User: What surface does this minibinder cover on its target, ribosomal RNA large subunit methyltransferase H from Thermotogota?

Target sequence: MNLEIYLTGKVKTKFILEGVEQYLKWIRPYHKIKITSFPLAGSTSANRDQIKKKEGERYLKALQNEKNVVVLHERGEELSSMEFATFIKKWQNSGTRKLIFIIGGPLGFSDNVLSQNWKKLSLSRMTFTHEMALLVLLEQLYRAETINRGMIYHY

Starting binder: SSSEGLLTEEEEQELFLAAMRLFLEKFRAEKSEEKQQAMLEAFQEFMKEFFEIAKAGEENQAKQLRELFAKFAAAM

Model: It covers a largely helical face, with aromatic and aliphatic side chains bordered by charged ones. The binder's first helix runs past the target's Tyr23, Trp26, Val136 and Glu139 and reaches loop residues such as Phe128 and Tyr153. Its second helix lies against the target's Met126, Met132 and Phe15. All structures and outcomes here are computed, with each effect judged from a modelled interface and nothing measured in a lab.

User: What happens with Arg21→His and Phe27→Lys in the binder?

Model: The pair is a predicted loss. In the first helix, Arg21 lies against the target's Arg143, Tyr153 and Tyr155 and hydrogen-bonds to the Tyr153 backbone, while Phe27 meets the target's Met126 and Phe128. The mutant cannot be placed reliably, so its contacts are unknown. Lysine may suit that greasy patch poorly, but either change could be responsible.

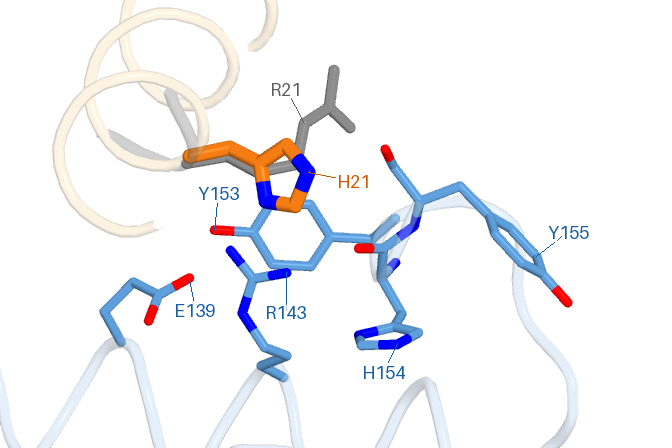
Arg21→His overlaid on the earlier pose near the target's Arg143, Tyr153 and Tyr155, with the old side chain gray, the new one orange and target residues blue. Each close-up shows one of several predicted models, with close polar atoms joined by dashes; the description keeps to bonds found in a majority of the models.

User: And Phe43→Met, in the second helix?

Model: This also gives a predicted loss. Phe43 rests against the target's Met132, and with methionine the binder's position becomes uncertain. Both side chains are hydrophobic, so the ring's bulk or rigidity may be what matters.

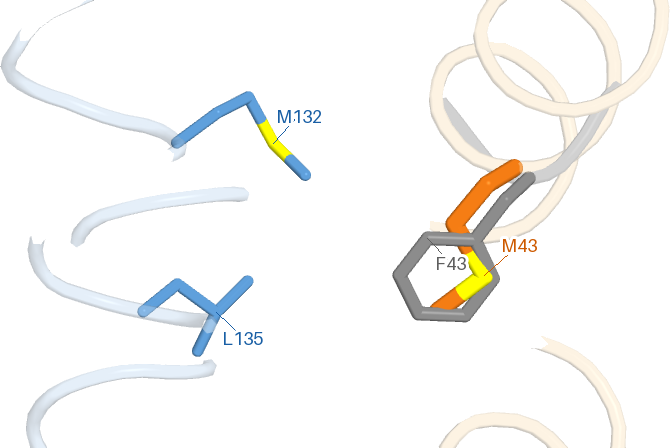
Phe43→Met overlaid on the earlier pose beside the target's Met132 and Leu135.

User: What about Phe43→Arg with Lys48→Arg?

Model: The prediction is a loss, with no dependable arrangement of the complex. Lys48 normally touches the target's Phe15, and arginine preserves its charge. Trading the ring beside the target's Met132 for a charged group seems the harsher change, though this mutant cannot separate them.

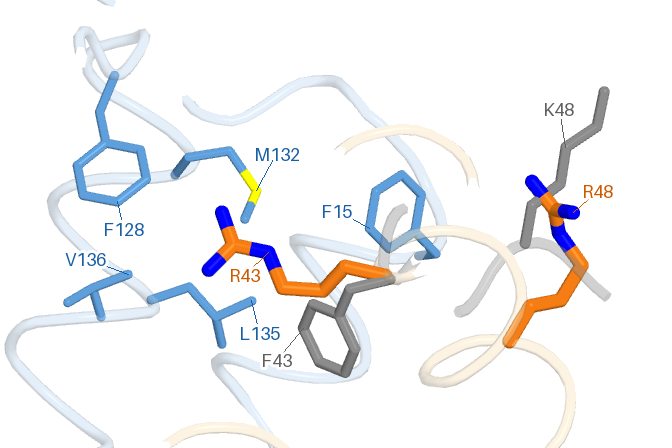
Phe43→Arg and Lys48→Arg with the target's Phe15, Phe128 and Met132.

User: How do Arg21→Met and Lys48→Val fare?

Model: They bring a predicted loss. Methionine cannot make Arg21's side-chain hydrogen bond to the target's Tyr153, and valine is short for reaching the target's Phe15 and less comfortable in a helix. These remain possibilities, since the mutant's placement is unresolved.

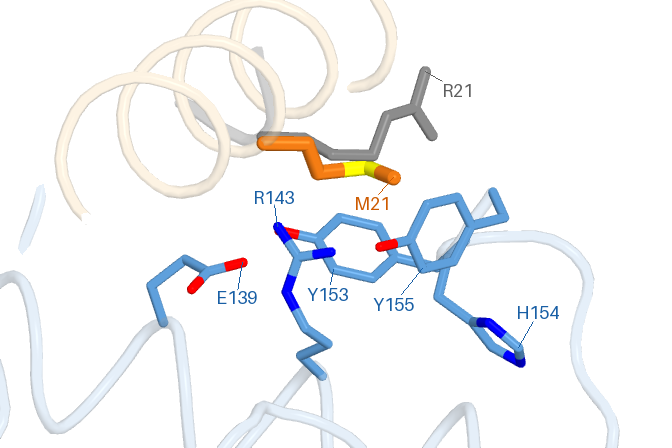
Arg21→Met near the target's Arg143, Tyr153 and Tyr155.

User: Suppose Glu9→Asp is combined with Arg21→Gln.

Model: The prediction is essentially unchanged. Glu9, early in the first helix, forms a salt bridge with the target's Lys25, whereas the shorter aspartate finds no lasting partner. Gln21 retains contact only with the target's Arg143. Neither the bridge nor Arg21's hydrogen bond seems essential here, and the starting design remains the current lead.

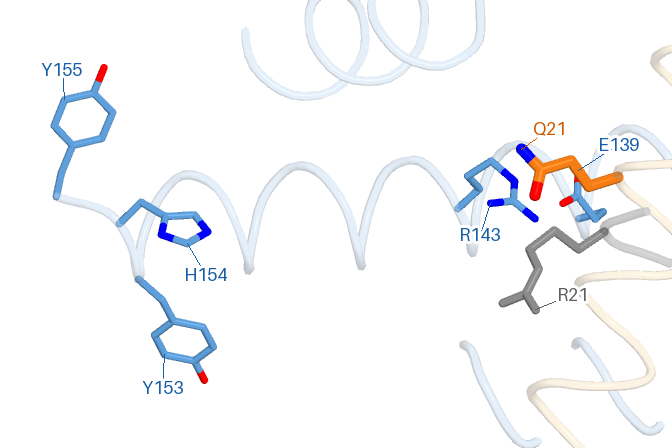
Arg21→Gln near the target's Arg143, Tyr153 and Tyr155.

User: What do Leu17→Val and Leu40→Ile do?

Model: They make little predicted difference. Leu17 sits among the target's Tyr23, Trp26, Tyr142 and Tyr153, and valine keeps just Trp26 and Tyr142. Ile40 gives up leucine's contact with the target's Met132 and only grazes Phe128. The binder's Arg21 also loses its hydrogen bond and its contact with the target's Tyr155. However, the binder's Phe23 now meets Met132, which may compensate.

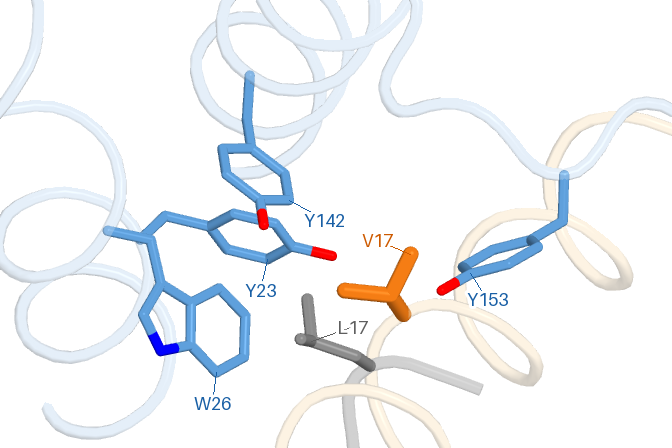
Leu17→Val among the target's Tyr23, Trp26, Tyr142 and Tyr153.

User: And Arg21→Asp with Gln36→Met?

Model: Neither a gain nor a loss is predicted. Asp21 trades the target's Tyr153 and Tyr155 for a salt bridge with Arg143. Met36, in the second helix, touches the target's Met126 as glutamine does, and the binder's Glu30 gains a backbone hydrogen bond with the target's Arg125. The new and lost interactions may roughly cancel.

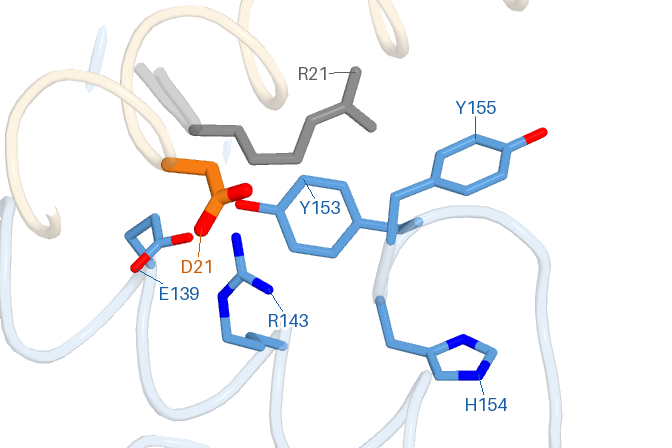
Arg21→Asp near the target's Arg143 and Tyr153.

User: What comes of Gln44→Lys with Lys48→Arg?

Model: This is a predicted gain, and the mutant becomes the current lead. Both second-helix positions touch the target's Phe15 before and after, so the contacts do not explain the difference. Long, positively charged side chains can lie favorably against an aromatic ring, but neither change can take the credit alone.

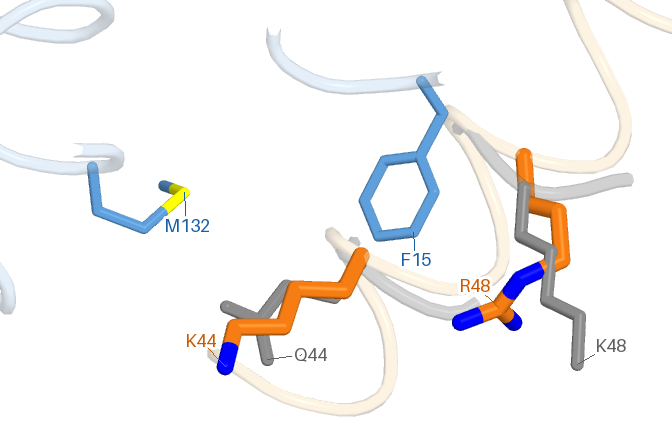
Gln44→Lys and Lys48→Arg beside the target's Phe15 and Met132.

User: On that lead, what about Glu9→Asp and Phe27→Tyr?

Model: A large loss is predicted, and the binder has no trustworthy placement. Aspartate shortens the reach toward the target's Lys25, and tyrosine brings a hydroxyl toward the target's Met126 and Phe128. Since Asp9 appears in an earlier neutral mutant, suspicion leans toward the hydroxyl, without proof.

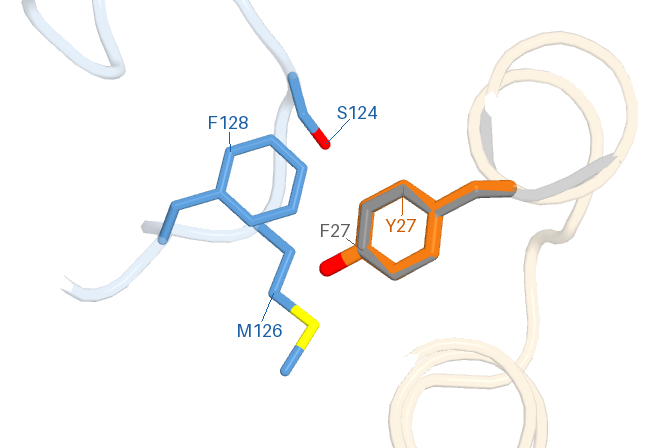
Phe27→Tyr overlaid on the earlier pose near the target's Ser124, Met126 and Phe128.

User: What does the binder's Phe23→Val do by itself?

Model: It causes a large predicted loss. This first-helix residue only brushes the target's Phe128, yet with valine the complex cannot be modelled confidently. So faint a contact hardly explains that, and the ring may instead support the binder's own fold.

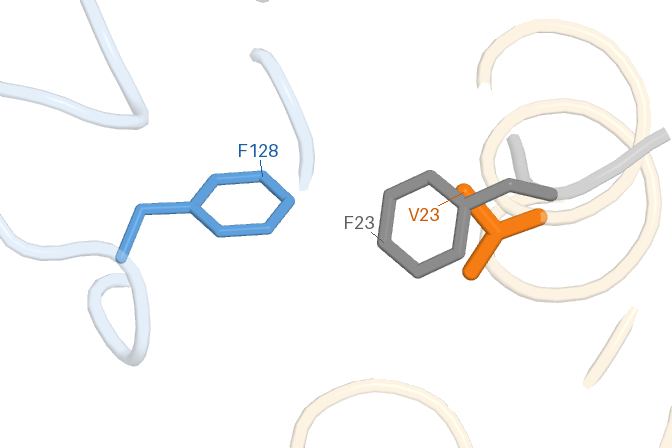
Phe23→Val beside the target's Phe128.

User: And Ala18→Glu with Phe23→Tyr?

Model: Again the predicted loss is large, and the binding geometry is uncertain. The binder's Ala18 has no persistent target contact, and its Phe23 only skims the target's Phe128. A new charge or a hydroxyl in a snug space could disturb the binder, but the cause is not isolated.

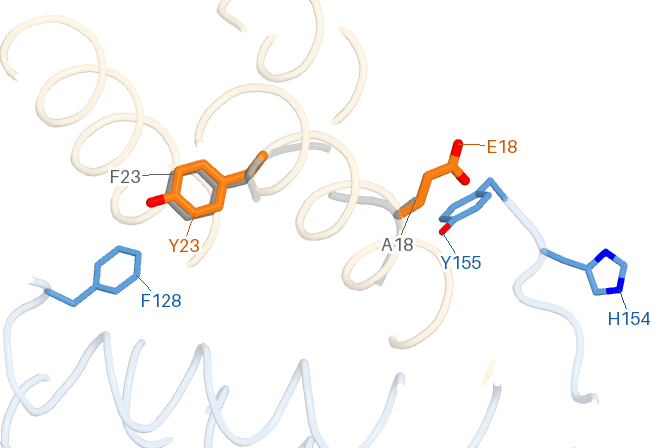
Phe23→Tyr and Ala18→Glu overlaid on the earlier pose near the target's Phe128, His154 and Tyr155.

User: How does Phe51→Tyr compare with the current lead?

Model: It comes out as a predicted loss. Phe51, in the second helix, lies over the target's Glu18 and Gly19, where glycine's missing side chain lets a ring approach the helix closely. There may be no room for a hydroxyl, although the mutant's position is too uncertain to tell.

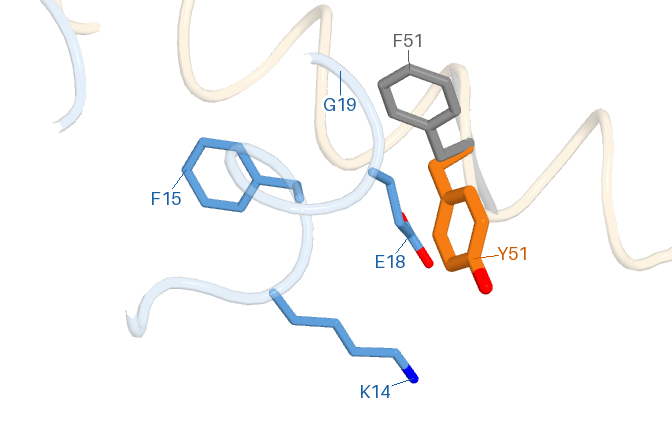
Phe51→Tyr overlaid on the earlier pose near the target's Phe15, Glu18 and Gly19.

User: What about Phe27→Met alone?

Model: A loss is predicted, with no settled binding mode. Methionine stays hydrophobic but lacks the flat face that Phe27 offers the target's Met126 and Phe128. Together with the lysine and tyrosine mutants, this suggests a preference for an unsubstituted ring.

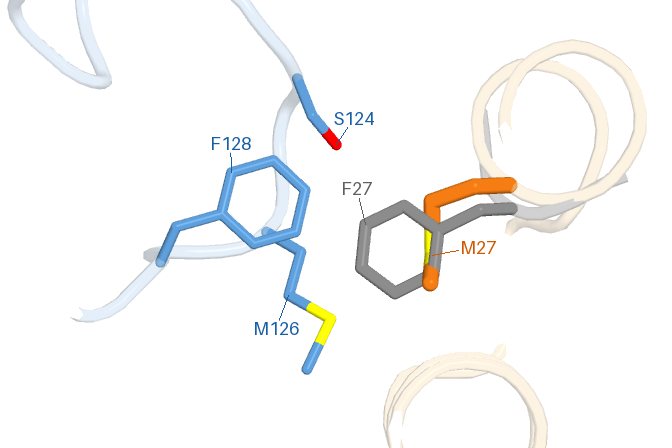
Phe27→Met near the target's Ser124, Met126 and Phe128.

User: And Gln13→Lys, in the first helix?

Model: That yields a large predicted gain and is carried forward as the current lead. Gln13 touches and hydrogen-bonds to the target's Trp26. Lysine still lies against that ring but hydrogen-bonds to the target's Tyr142 instead. Its longer chain plausibly covers the tryptophan while delivering an amino group to the tyrosine.

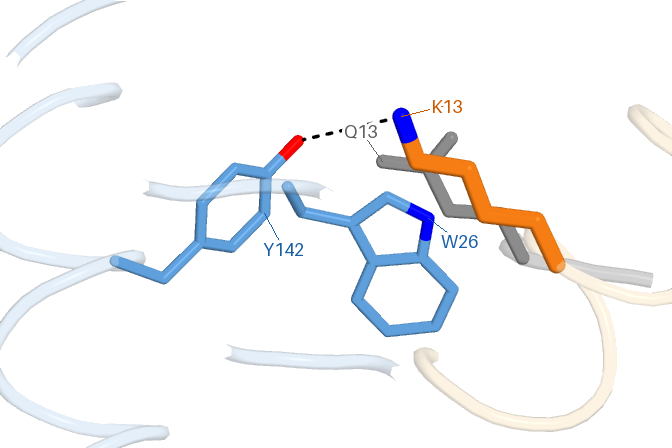
Gln13→Lys beside the target's Trp26 and Tyr142.

User: What follows from Arg21→Leu and Lys44→Leu?

Model: The result is a large predicted loss. Leu21 still touches the target's Arg143 but lacks the hydrogen bond to the Tyr153 backbone. Leu44 keeps the target's Phe15 and exchanges Met132 for Ile16, while the binder's Phe23 picks up Met132. Earlier mutants shed that hydrogen bond harmlessly, so removing Lys44 or putting a greasy residue at position 21 may matter more.

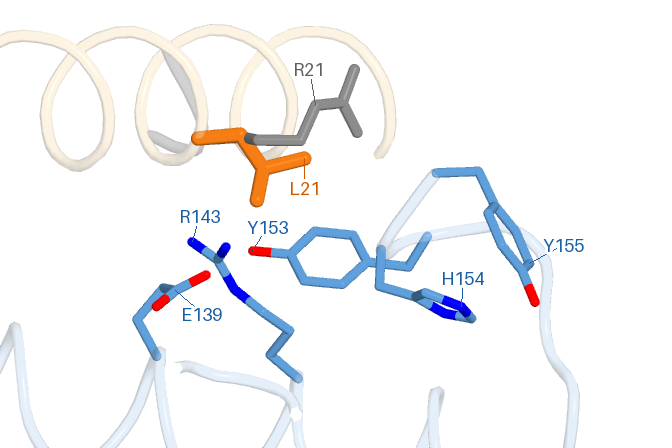
Arg21→Leu near the target's Glu139, Arg143 and Tyr153.

User: What is the effect of Phe16→Asn?

Model: This change alone produces a large predicted loss. Phe16, in the first helix, nestles against the target's Tyr23 and Trp26, whereas asparagine offers only a hydrogen bond to Tyr23. The binder's Leu24, Leu40 and Met47 also lose the target's Glu139, Met132 and Leu135, respectively, despite new contacts with its Tyr142, Val136 and Gln140. The ring probably helps seat both helices.

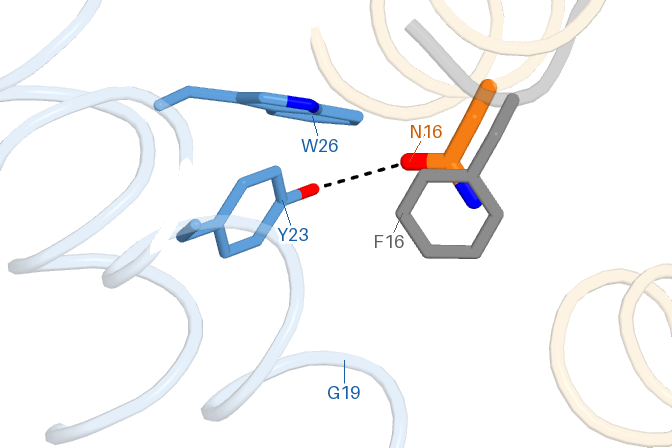
Phe16→Asn near the target's Gly19, Tyr23 and Trp26.

User: How about Arg28→Trp with Lys55→Asn?

Model: Together they give a predicted gain and form the current lead. Trp28, in the first helix, preserves arginine's hydrogen bond to the target's Leu123 backbone and lies against Gln140 instead of hydrogen-bonding to it. In the second helix, Lys55 forms a salt bridge with the target's Glu18 but sits near the like-charged Lys14. Asn55 hydrogen-bonds to Glu18 without that repulsion. Either the broader ring or the removed charge could help.

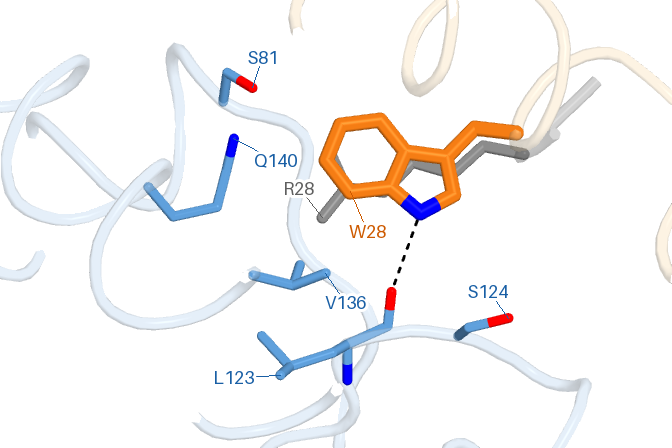
Arg28→Trp near the target's Leu123, Val136 and Gln140.

User: And Glu9→Asp with Met47→Phe?

Model: The pair shows a large predicted loss. Glu9 by now only grazes the target's Lys25, and aspartate makes no stable contact. Met47, in the second helix, spans the target's Phe15 and Leu135, but phenylalanine keeps only Phe15. The binder's Lys44 and Phe51 also lose the target's Met132 and Gln22, respectively. A rigid ring may displace this helix, though Asp9 could contribute.

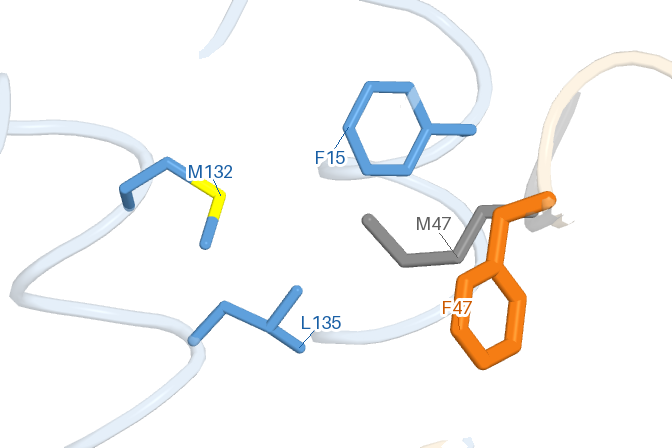
Met47→Phe near the target's Phe15, Met132 and Leu135.

User: Which design is best overall?

Model: The one carrying Gln13→Lys, Arg28→Trp, Gln44→Lys, Lys48→Arg and Lys55→Asn. It is a large predicted gain over the start, with a confidently modelled interface.

Final binder: SSSEGLLTEEEEKELFLAAMRLFLEKFWAEKSEEKQQAMLEAFKEFMREFFEIANAGEENQAKQLRELFAKFAAAM

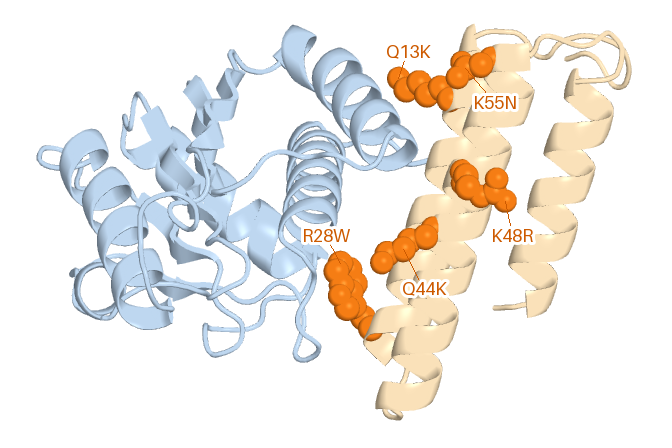
The whole final complex, with the target pale blue, the binder pale orange and side chains that differ from the start as orange spheres.

User: So what does this target want from a binder?

Model: The predictions favor a hydrophobic center with phenylalanines at specific binder positions: 16 against the target's Tyr23 and Trp26, 27 against Met126 and Phe128, and 51 over Gly19. Phenylalanine is also preferred at 23 and 43, perhaps partly for the binder's own structure. The binder's Leu17, Met20, Leu24, Leu40 and Met47 fill out this surface.

Around it, they favor lysine at 13 beside the target's Trp26, the clearest single improvement. Lysine at 44 and arginine at 48 along the target's Phe15 are supported as a pair, as are tryptophan at 28 and asparagine at 55. Position 21 can accept glutamine or aspartate, at least in the combinations tried.

The predictions argue against shrinking the central rings or making them polar, even by a hydroxyl. More tentatively, because they come with other changes, avoid greasy residues at 21 and 44 and a rigid ring in place of the flexible Met47.